# Side-chain replacements in a minibinder against a Streptomyces GNAT acetyltransferase

The target is a GNAT family N-acetyltransferase from Streptomyces, and the sequence used may be just one domain of it. The site lies mainly on short helical stretches and their adjoining loops, where a tyrosine sits beside a run of alanines.

Target sequence: MHDPEIRRRRDDDLKACVEALATVYEADRYPARWPDDPAGWLTPEGLLGAWAAWDGAHVLGHVALTGTGYAMAAQVGLPSDELTSVSRLFATASARRRGVATALLATAVAAATADGLRPVLEVEDGGVAAVRLYERAGWRLVSSREGDWTTADGRTALLHTYLAPAGGTR

Starting minibinder, 64 residues: SGYEEELEEYEAFLRDQAREIGRENNESEALAVIDYLARSSFTEEEKRRLISAVLEEYLKALPR

Backbone model:
């Protein structure tokens, strides 16, 4: 029985978050290519906030919220300024089956709801566990599209856009 | 209502969005919306209609 602490990410946290990402990269080959600037990758353009899950001095997982671009808003059919995008959601292999990704997603949704925003996210078709997570949390599939790259198994990437439930109170 | 009414409402939404993009002078976002529509499952006639609407409103809203 273990209860990791989730808190808003500070700049001082970035080194530990990069270390956690490196373990995800080595275990899962995610992201597919290690970024030239990992701390910068965790702080994308339009960042609204980020959170990390902690076990003592170690990060077990991470999530970020960013602004939502107009192409994503067109897919969803809602104004861009009413949306926020979930990104950089990951959990280390050692944190799996402990509900860390679920808790991080819930934390991000609560923060978005407090600001009057509805979360959206995009996930590649091969993310079956992530799809089950979103659907159990009540997220709705709103569209699918081809990406502009080829997956490792030689298929054109297929991307799914999910929208969080309106009025995300429990 | 019907499908045509839903399509008209969606077009109006896209026109509002395109005006916003144009006022921001944001060419990369205009192109991203157009690219999404071009790759969408809309019919070719619907794509022509919607992309034309986006481009028209974007250009009208650009700063001088």
């Amino acid at each position: 029985m273990h209860d990791p602490e989730i808190r808003r990410r500070r700049d001082d946290d970035l080194k530990a978050c990069v270390e956690a990402l490196a373990t995800v990269y080595e275990a899962d080959r995610y992201p597919a290519r290690w970024p030239d600037d990992p701390a910068g990758w965790l702080t994308p353009e339009g960042l609204l906030g980020a959170w990390a899950a902690w076990d003592g001095a170690h990060v077990l997982g991470h999530v970020a919220l960013t602004g939502t671009g107009y192409a994503m808003a067109a897919q969803v059919g809602l104004p861009s300024d009413e949306l926020t995008s979930v990104s950089r959601l990951f959990a280390t292999a050692s944190a799996r089956r402990r509900g860390v990704a679920t808790a991080l997603l819930a934390t991000a949704v609560a923060a978005a709801t407090a600001d009057g925003l509805r979360p959206v996210l995009e996930v590649e078709d091969g993310g079956v566990a992530a799809v089950r997570l979103y659907e159990r949390a009540g997220w709705r599939l709103v569209s699918s599209r081809e990406g502009d790259w080829t997956t490792a198994d030689g298929r054109t990437a297929l991307l799914h856009t999910y929208l969080a439930p309106a009025g995300g109170t429990r | 209502s019907g499908y045509e009414e839903e399509l008209e409402e969606y077009e109006a939404f896209l026109r509002d969005q395109a005006r916003e993009i144009g006022r921001e002078n944001n060419e990369s976002e205009a192109l991203a919306v157009i690219d999404y529509l071009a790759r969408s499952s809309f019919t070719e006639e619907e794509k022509r209609r919607l992309i034309s609407a986006v481009l028209e409103e974007y250009l009208k809203a650009l700063p001088r």

Nothing here was measured: every structure and every effect on binding is a computed prediction.

In the starting model, binder residues Q17, E20, I21 and E24 on helix 1, together with E29 and V33 on helix 2, gathered around target Y70. Binder Y10, L14 and Y36 met target A74, while binder F13 lay across target A73, A74, G77, L78 and P79. Each step was made on, and compared with, the best design up to that point, called the parent sequence.

## Step 1: A30V

For the A30V variant, predicted binding was about the same. Neither alanine nor valine at this helix 2 position made lasting contact with the target, so the extra nonpolar surface apparently had nothing to cover. The parent sequence stayed unchanged.

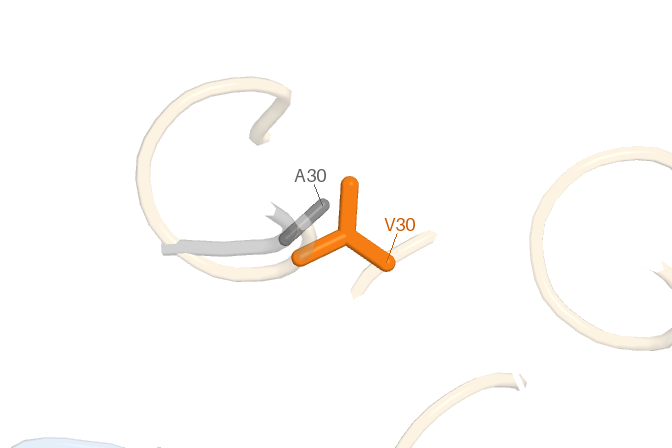
A30V, with the old side chain gray and the new one orange; target residues, blue in close-ups, are too distant to appear here. Here and below, any dashes link polar atoms that lie close in one sampled model; the text follows the consensus of the predictions, so the two can differ.

## Step 2: Q17K and E29Q

In this model, Q17K with E29Q appeared to leave the binder far worse at binding the target. Both original residues had rested against target Y70 and hydrogen-bonded to its backbone, whereas the variant could not be placed reliably. Backbone groups need partners of suitable polarity and reach, which either replacement might have upset. Their effects could not be separated, and both were dropped.

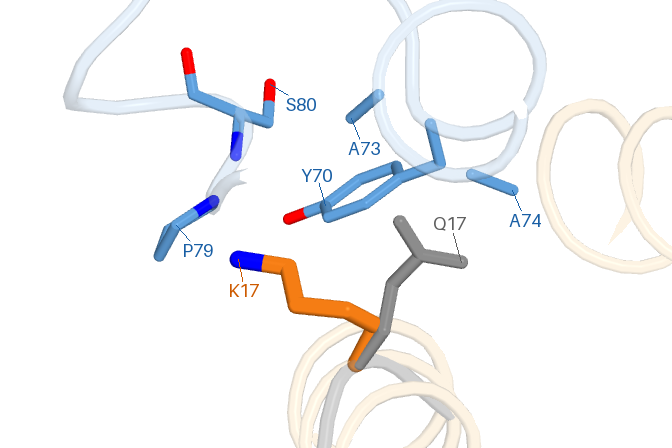
Q17K, overlaid on the parent's pose, with target Y70, A73, A74, P79 and S80.

## Step 3: Q17S

Predicted binding after Q17S was essentially unchanged. The short serine only grazed target Y70 and lost glutamine's hydrogen bond to its backbone. That suggests this bond was dispensable, and that its loss alone would not explain step 2. The parent sequence kept Q17.

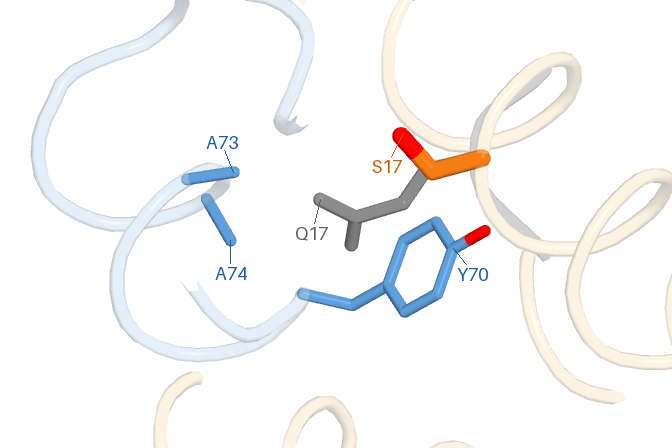
Q17S beside target Y70, A73 and A74.

## Step 4: F13M and I21R

The variant with F13M and I21R was predicted to bind far worse. On helix 1, F13 had covered the nonpolar patch around target A74 and P79, and I21 had leaned on target Y70. No dependable complex emerged for the variant. Trading a rigid ring for a flexible chain, putting charge into a hydrophobic contact, or both could have been responsible. Neither replacement was kept.

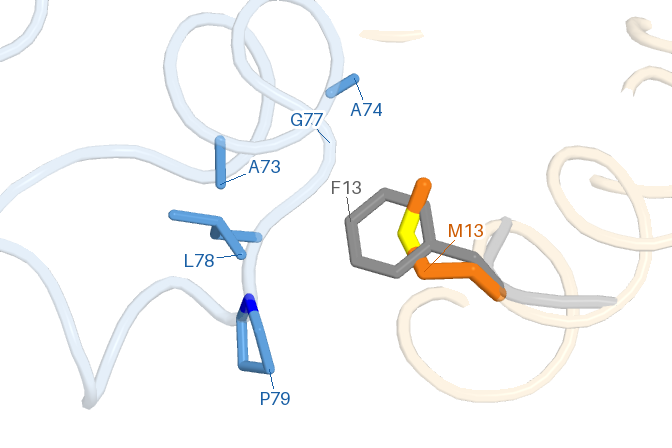
F13M, superimposed on the parent's pose, with target A73, A74, G77, L78 and P79.

## Step 5: Y36V

In the model, Y36V appeared to make the design a worse binder. The helix 2 tyrosine had lain against target A74 and Q75. Valine touched target A71 and Q75 instead, and binder E29 lost its hydrogen bond to the target Y70 backbone. The smaller side chain may have let the helix settle differently. Y36 stayed.

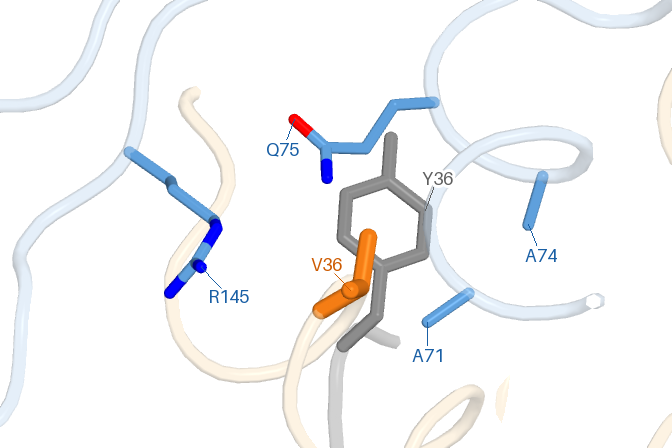
Y36V with target A71, A74, Q75 and R145.

## Step 6: Y36T

Computed binding after Y36T was far weaker. Where tyrosine had covered target A74 and Q75, threonine gave no trustworthy bound arrangement. Threonine resembles valine in shape but has a hydroxyl in place of one methyl, so polarity probably added to the cost of losing the ring. It was discarded.

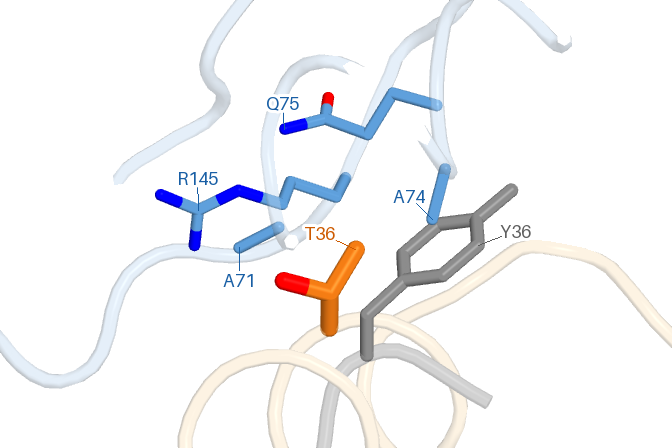
Y36T near target A71, A74, Q75 and R145.

## Step 7: R48E

For the R48E variant, the interface was predicted to bind better. This helix 3 position had no persistent target contact before or after, so contacts do not explain the gain. Reversing the charge might have altered the binder's internal or long-range electrostatics. R48E entered the parent sequence.

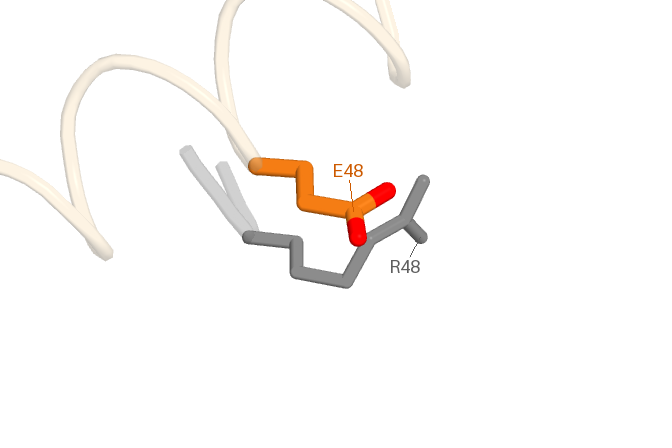
R48E, with no target residue near enough to draw.

## Step 8: F42Y

In this model, F42Y appeared to leave the binder better at binding the target. Neither ring at this loop position steadily touched the target. The added hydroxyl could have helped the binder's own fold, although that is a guess. F42Y was carried forward alongside R48E.

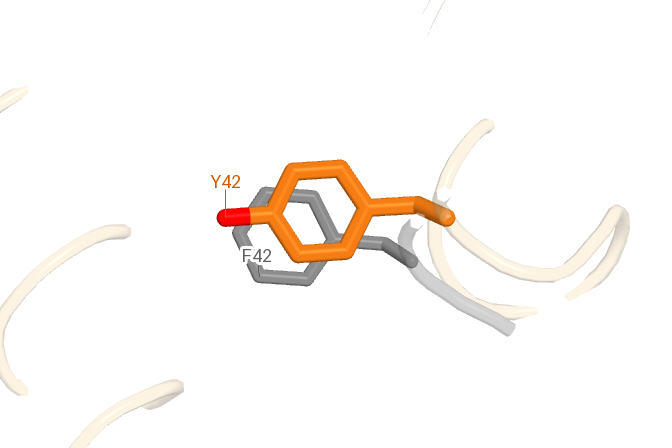
F42Y, with no target residue within drawing range.

## Step 9: E29Y

Binding after E29Y was predicted to be far weaker. Glutamate had both touched target Y70 and hydrogen-bonded to its backbone, and the variant had no convincing placement. A carboxylate is a good acceptor for a backbone NH, and a bulky phenol probably could not reproduce that geometry. E29 was retained.

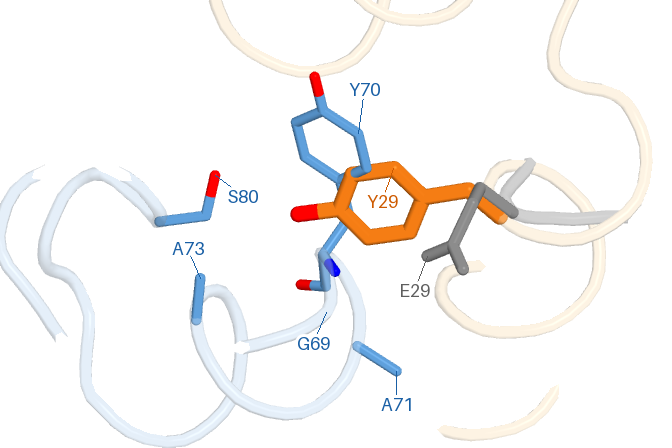
E29Y, laid over the parent's pose, with target G69, Y70, A71, A73 and S80.

## Step 10: A32I

For the A32I variant, modelled binding was far worse. Alanine on helix 2 had only brushed target A71. Isoleucine pressed against it, but the hydrogen bond from binder E29 to the target Y70 backbone disappeared. The added bulk may have wedged the helix away, gaining one contact at the expense of a more useful one. A32 stayed.

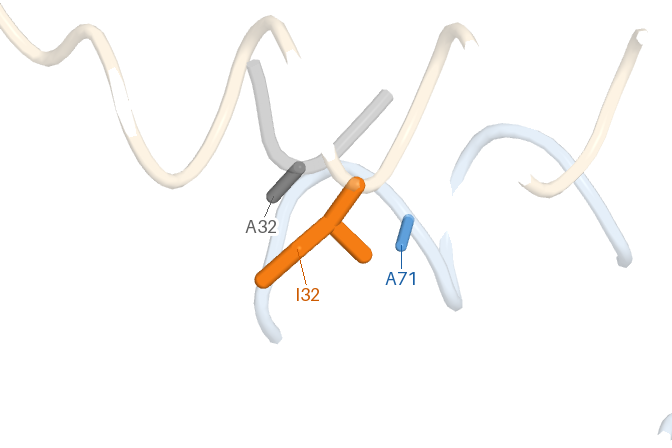
A32I next to target A71.

## Step 11: Y36N

Y36N appeared in the model to leave a far poorer binder. Asparagine gave up target A74 and Q75 to touch and hydrogen-bond with target R145. Binder E29 gained a hydrogen bond to the target A71 backbone, binder V33 met that same alanine, and the backbones of binder R39 and target E146 formed a hydrogen bond. These additions suggest a shifted, less favorable fit, and the replacement was dropped.

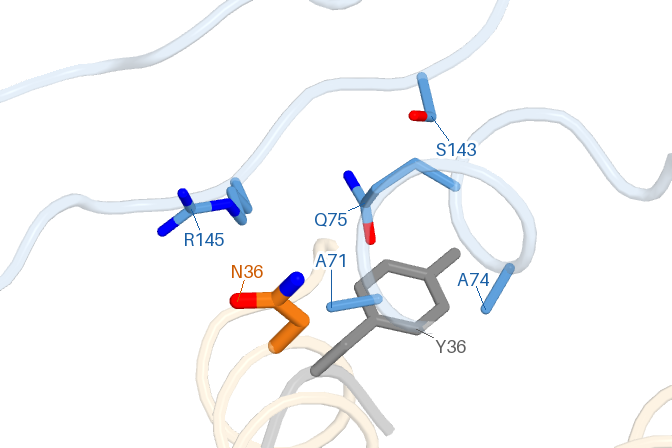
Y36N with target A71, A74, Q75, S143 and R145.

## Step 12: Y10F

Predicted binding after Y10F was far weaker. This helix 1 tyrosine had hydrogen-bonded to the backbone of target A74, which phenylalanine hardly reached. Since the two differ only by a hydroxyl, that bond was probably an important anchor. The parent sequence kept Y10.

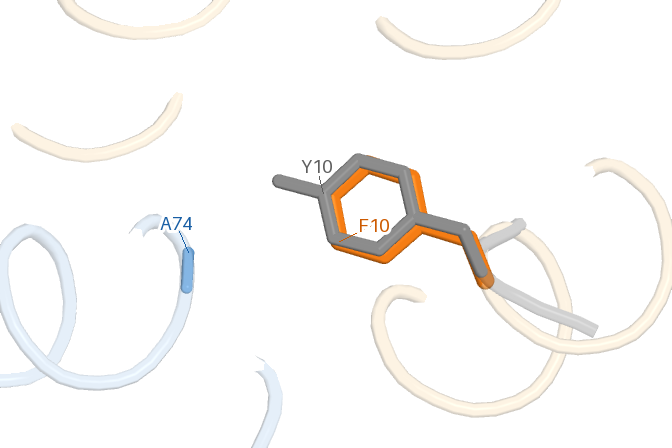
Y10F beside target A74.

## Step 13: Y3R and E20K

For the variant with Y3R and E20K, the interface was predicted to bind better. Position 3, early in helix 1, had no stable target contact in either form. In the parent, E20 touched and hydrogen-bonded to target Y70. Lysine kept the packing, lost that bond and formed a salt bridge with target D81. Binder Q17 also moved its hydrogen bond from the backbone of target Y70 to that of S80, and gained contact with target P79.

Lysine plausibly suits this spot because its methylenes can lie along a ring while its amine reaches an acid. However, neither replacement was tested alone, so the gain belongs to the pair. Both joined the parent sequence.

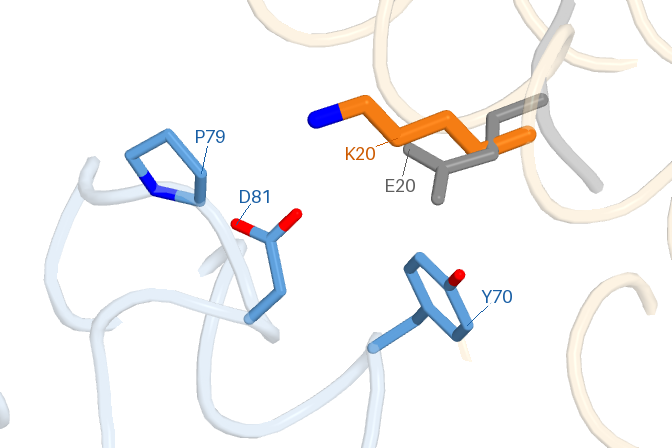
E20K with target Y70, P79 and D81.

## Step 14: E24K

In this model, E24K appeared to leave the binder about as good at binding as before. Glutamate had rested on target Y70 and hydrogen-bonded to it, and lysine kept only the hydrogen bond. A tyrosine hydroxyl can donate or accept, which may explain why either charge was tolerated. E24 remained.

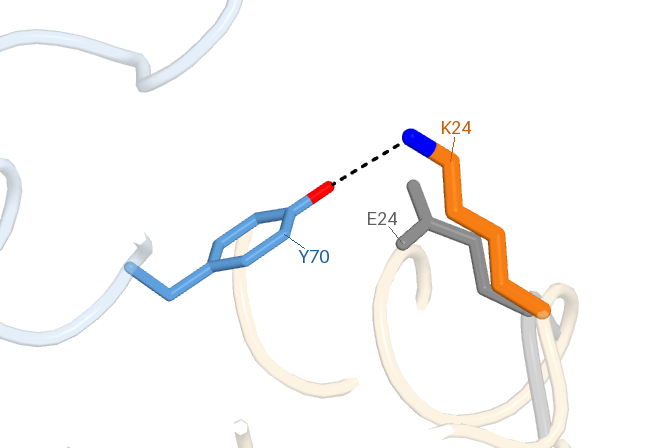
E24K beside target Y70.

## Step 15: F13W

Computed binding after F13W was far weaker. Tryptophan still covered target A73, A74, G77 and L78 but missed P79. Binder Q17 also lost its packing against target Y70 and P79 and its hydrogen bond to the S80 backbone. The larger ring seemingly fitted the patch poorly and disturbed the next helical turn. It was not kept.

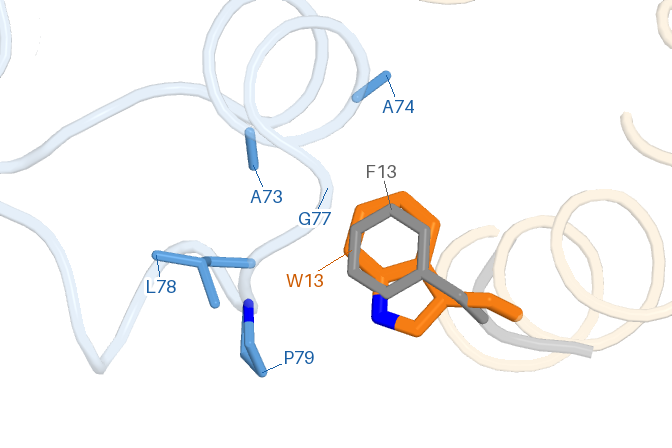
F13W with target A73, A74, G77, L78 and P79.

## Step 16: F13R

The F13R variant was predicted to bind far worse. Its position on the target was too uncertain to assign new contacts. The alanine, glycine, leucine and proline surface beneath phenylalanine offers no countercharge, so arginine was probably a poor match. F13 stayed.

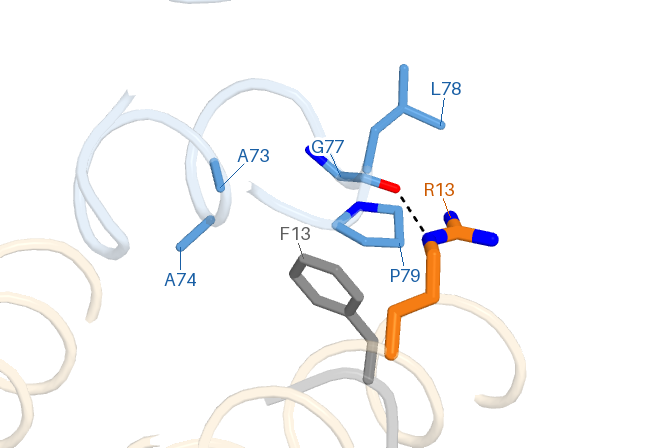
F13R, overlaid on the parent's pose, with target A73, A74, G77, L78 and P79.

## Step 17: Y36L

In this model, Y36L appeared to leave the binder worse at binding the target. Leucine preserved the contacts with target A74 and Q75 and added A71, so the contacts alone do not explain the decline. Tyrosine's flat ring may simply fit better. Like valine, leucine cost less than the polar replacements had, but it was not carried forward.

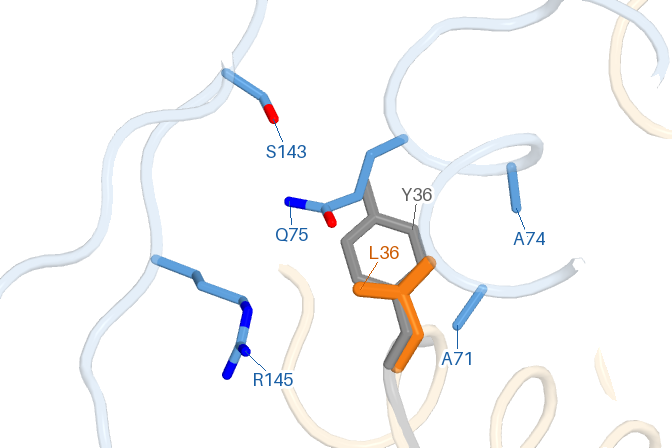
Y36L with target A71, A74, Q75, S143 and R145.

## The resulting design: Y3R, E20K, F42Y and R48E

The best design came from step 13 and carried Y3R, E20K, F42Y and R48E. It was predicted to bind far better than the starting minibinder, and its interface was modelled with confidence.

Final sequence: SGREEELEEYEAFLRDQARKIGRENNESEALAVIDYLARSSYTEEEKERLISAVLEEYLKALPR

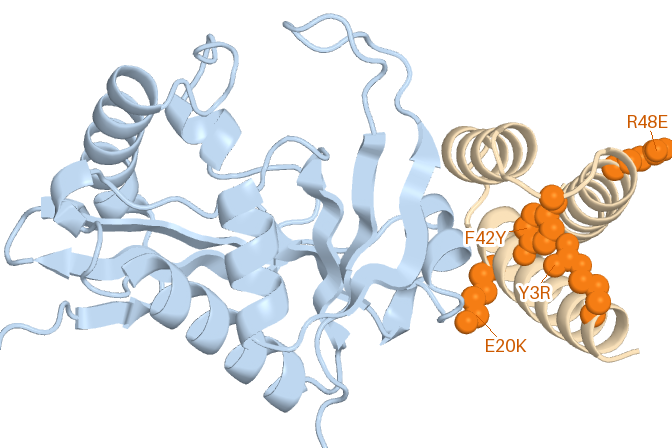
The whole final complex, with the target pale blue, the binder pale orange and the side chains that differ from the start as orange spheres.

## What this target wants from a binder

The predictions favor specific aromatic side chains around target A74: tyrosine at binder position 10 to hydrogen-bond to the backbone, phenylalanine at 13 to cover the nonpolar patch out to target P79, and tyrosine at 36 to lie over target A74 and Q75.

Around target Y70, they favor glutamate at binder position 29 for its backbone hydrogen bond, with a small residue nearby at 32. Binder I21 and V33 supplied nonpolar packing, though neither was varied alone. Positions 17 and 24 were more forgiving, accepting serine and lysine respectively. Lysine at 20, within reach of target D81, was favored together with arginine at 3. Away from the interface, binder Y42 and E48 each improved predicted binding for reasons the contacts did not reveal.

The predictions argue against removing the hydroxyl at binder position 10, enlarging or charging 13, adding bulk at 29 or 32, and replacing the ring at 36, especially with a small polar side chain. Extra contacts did not rescue variants that gave up these features.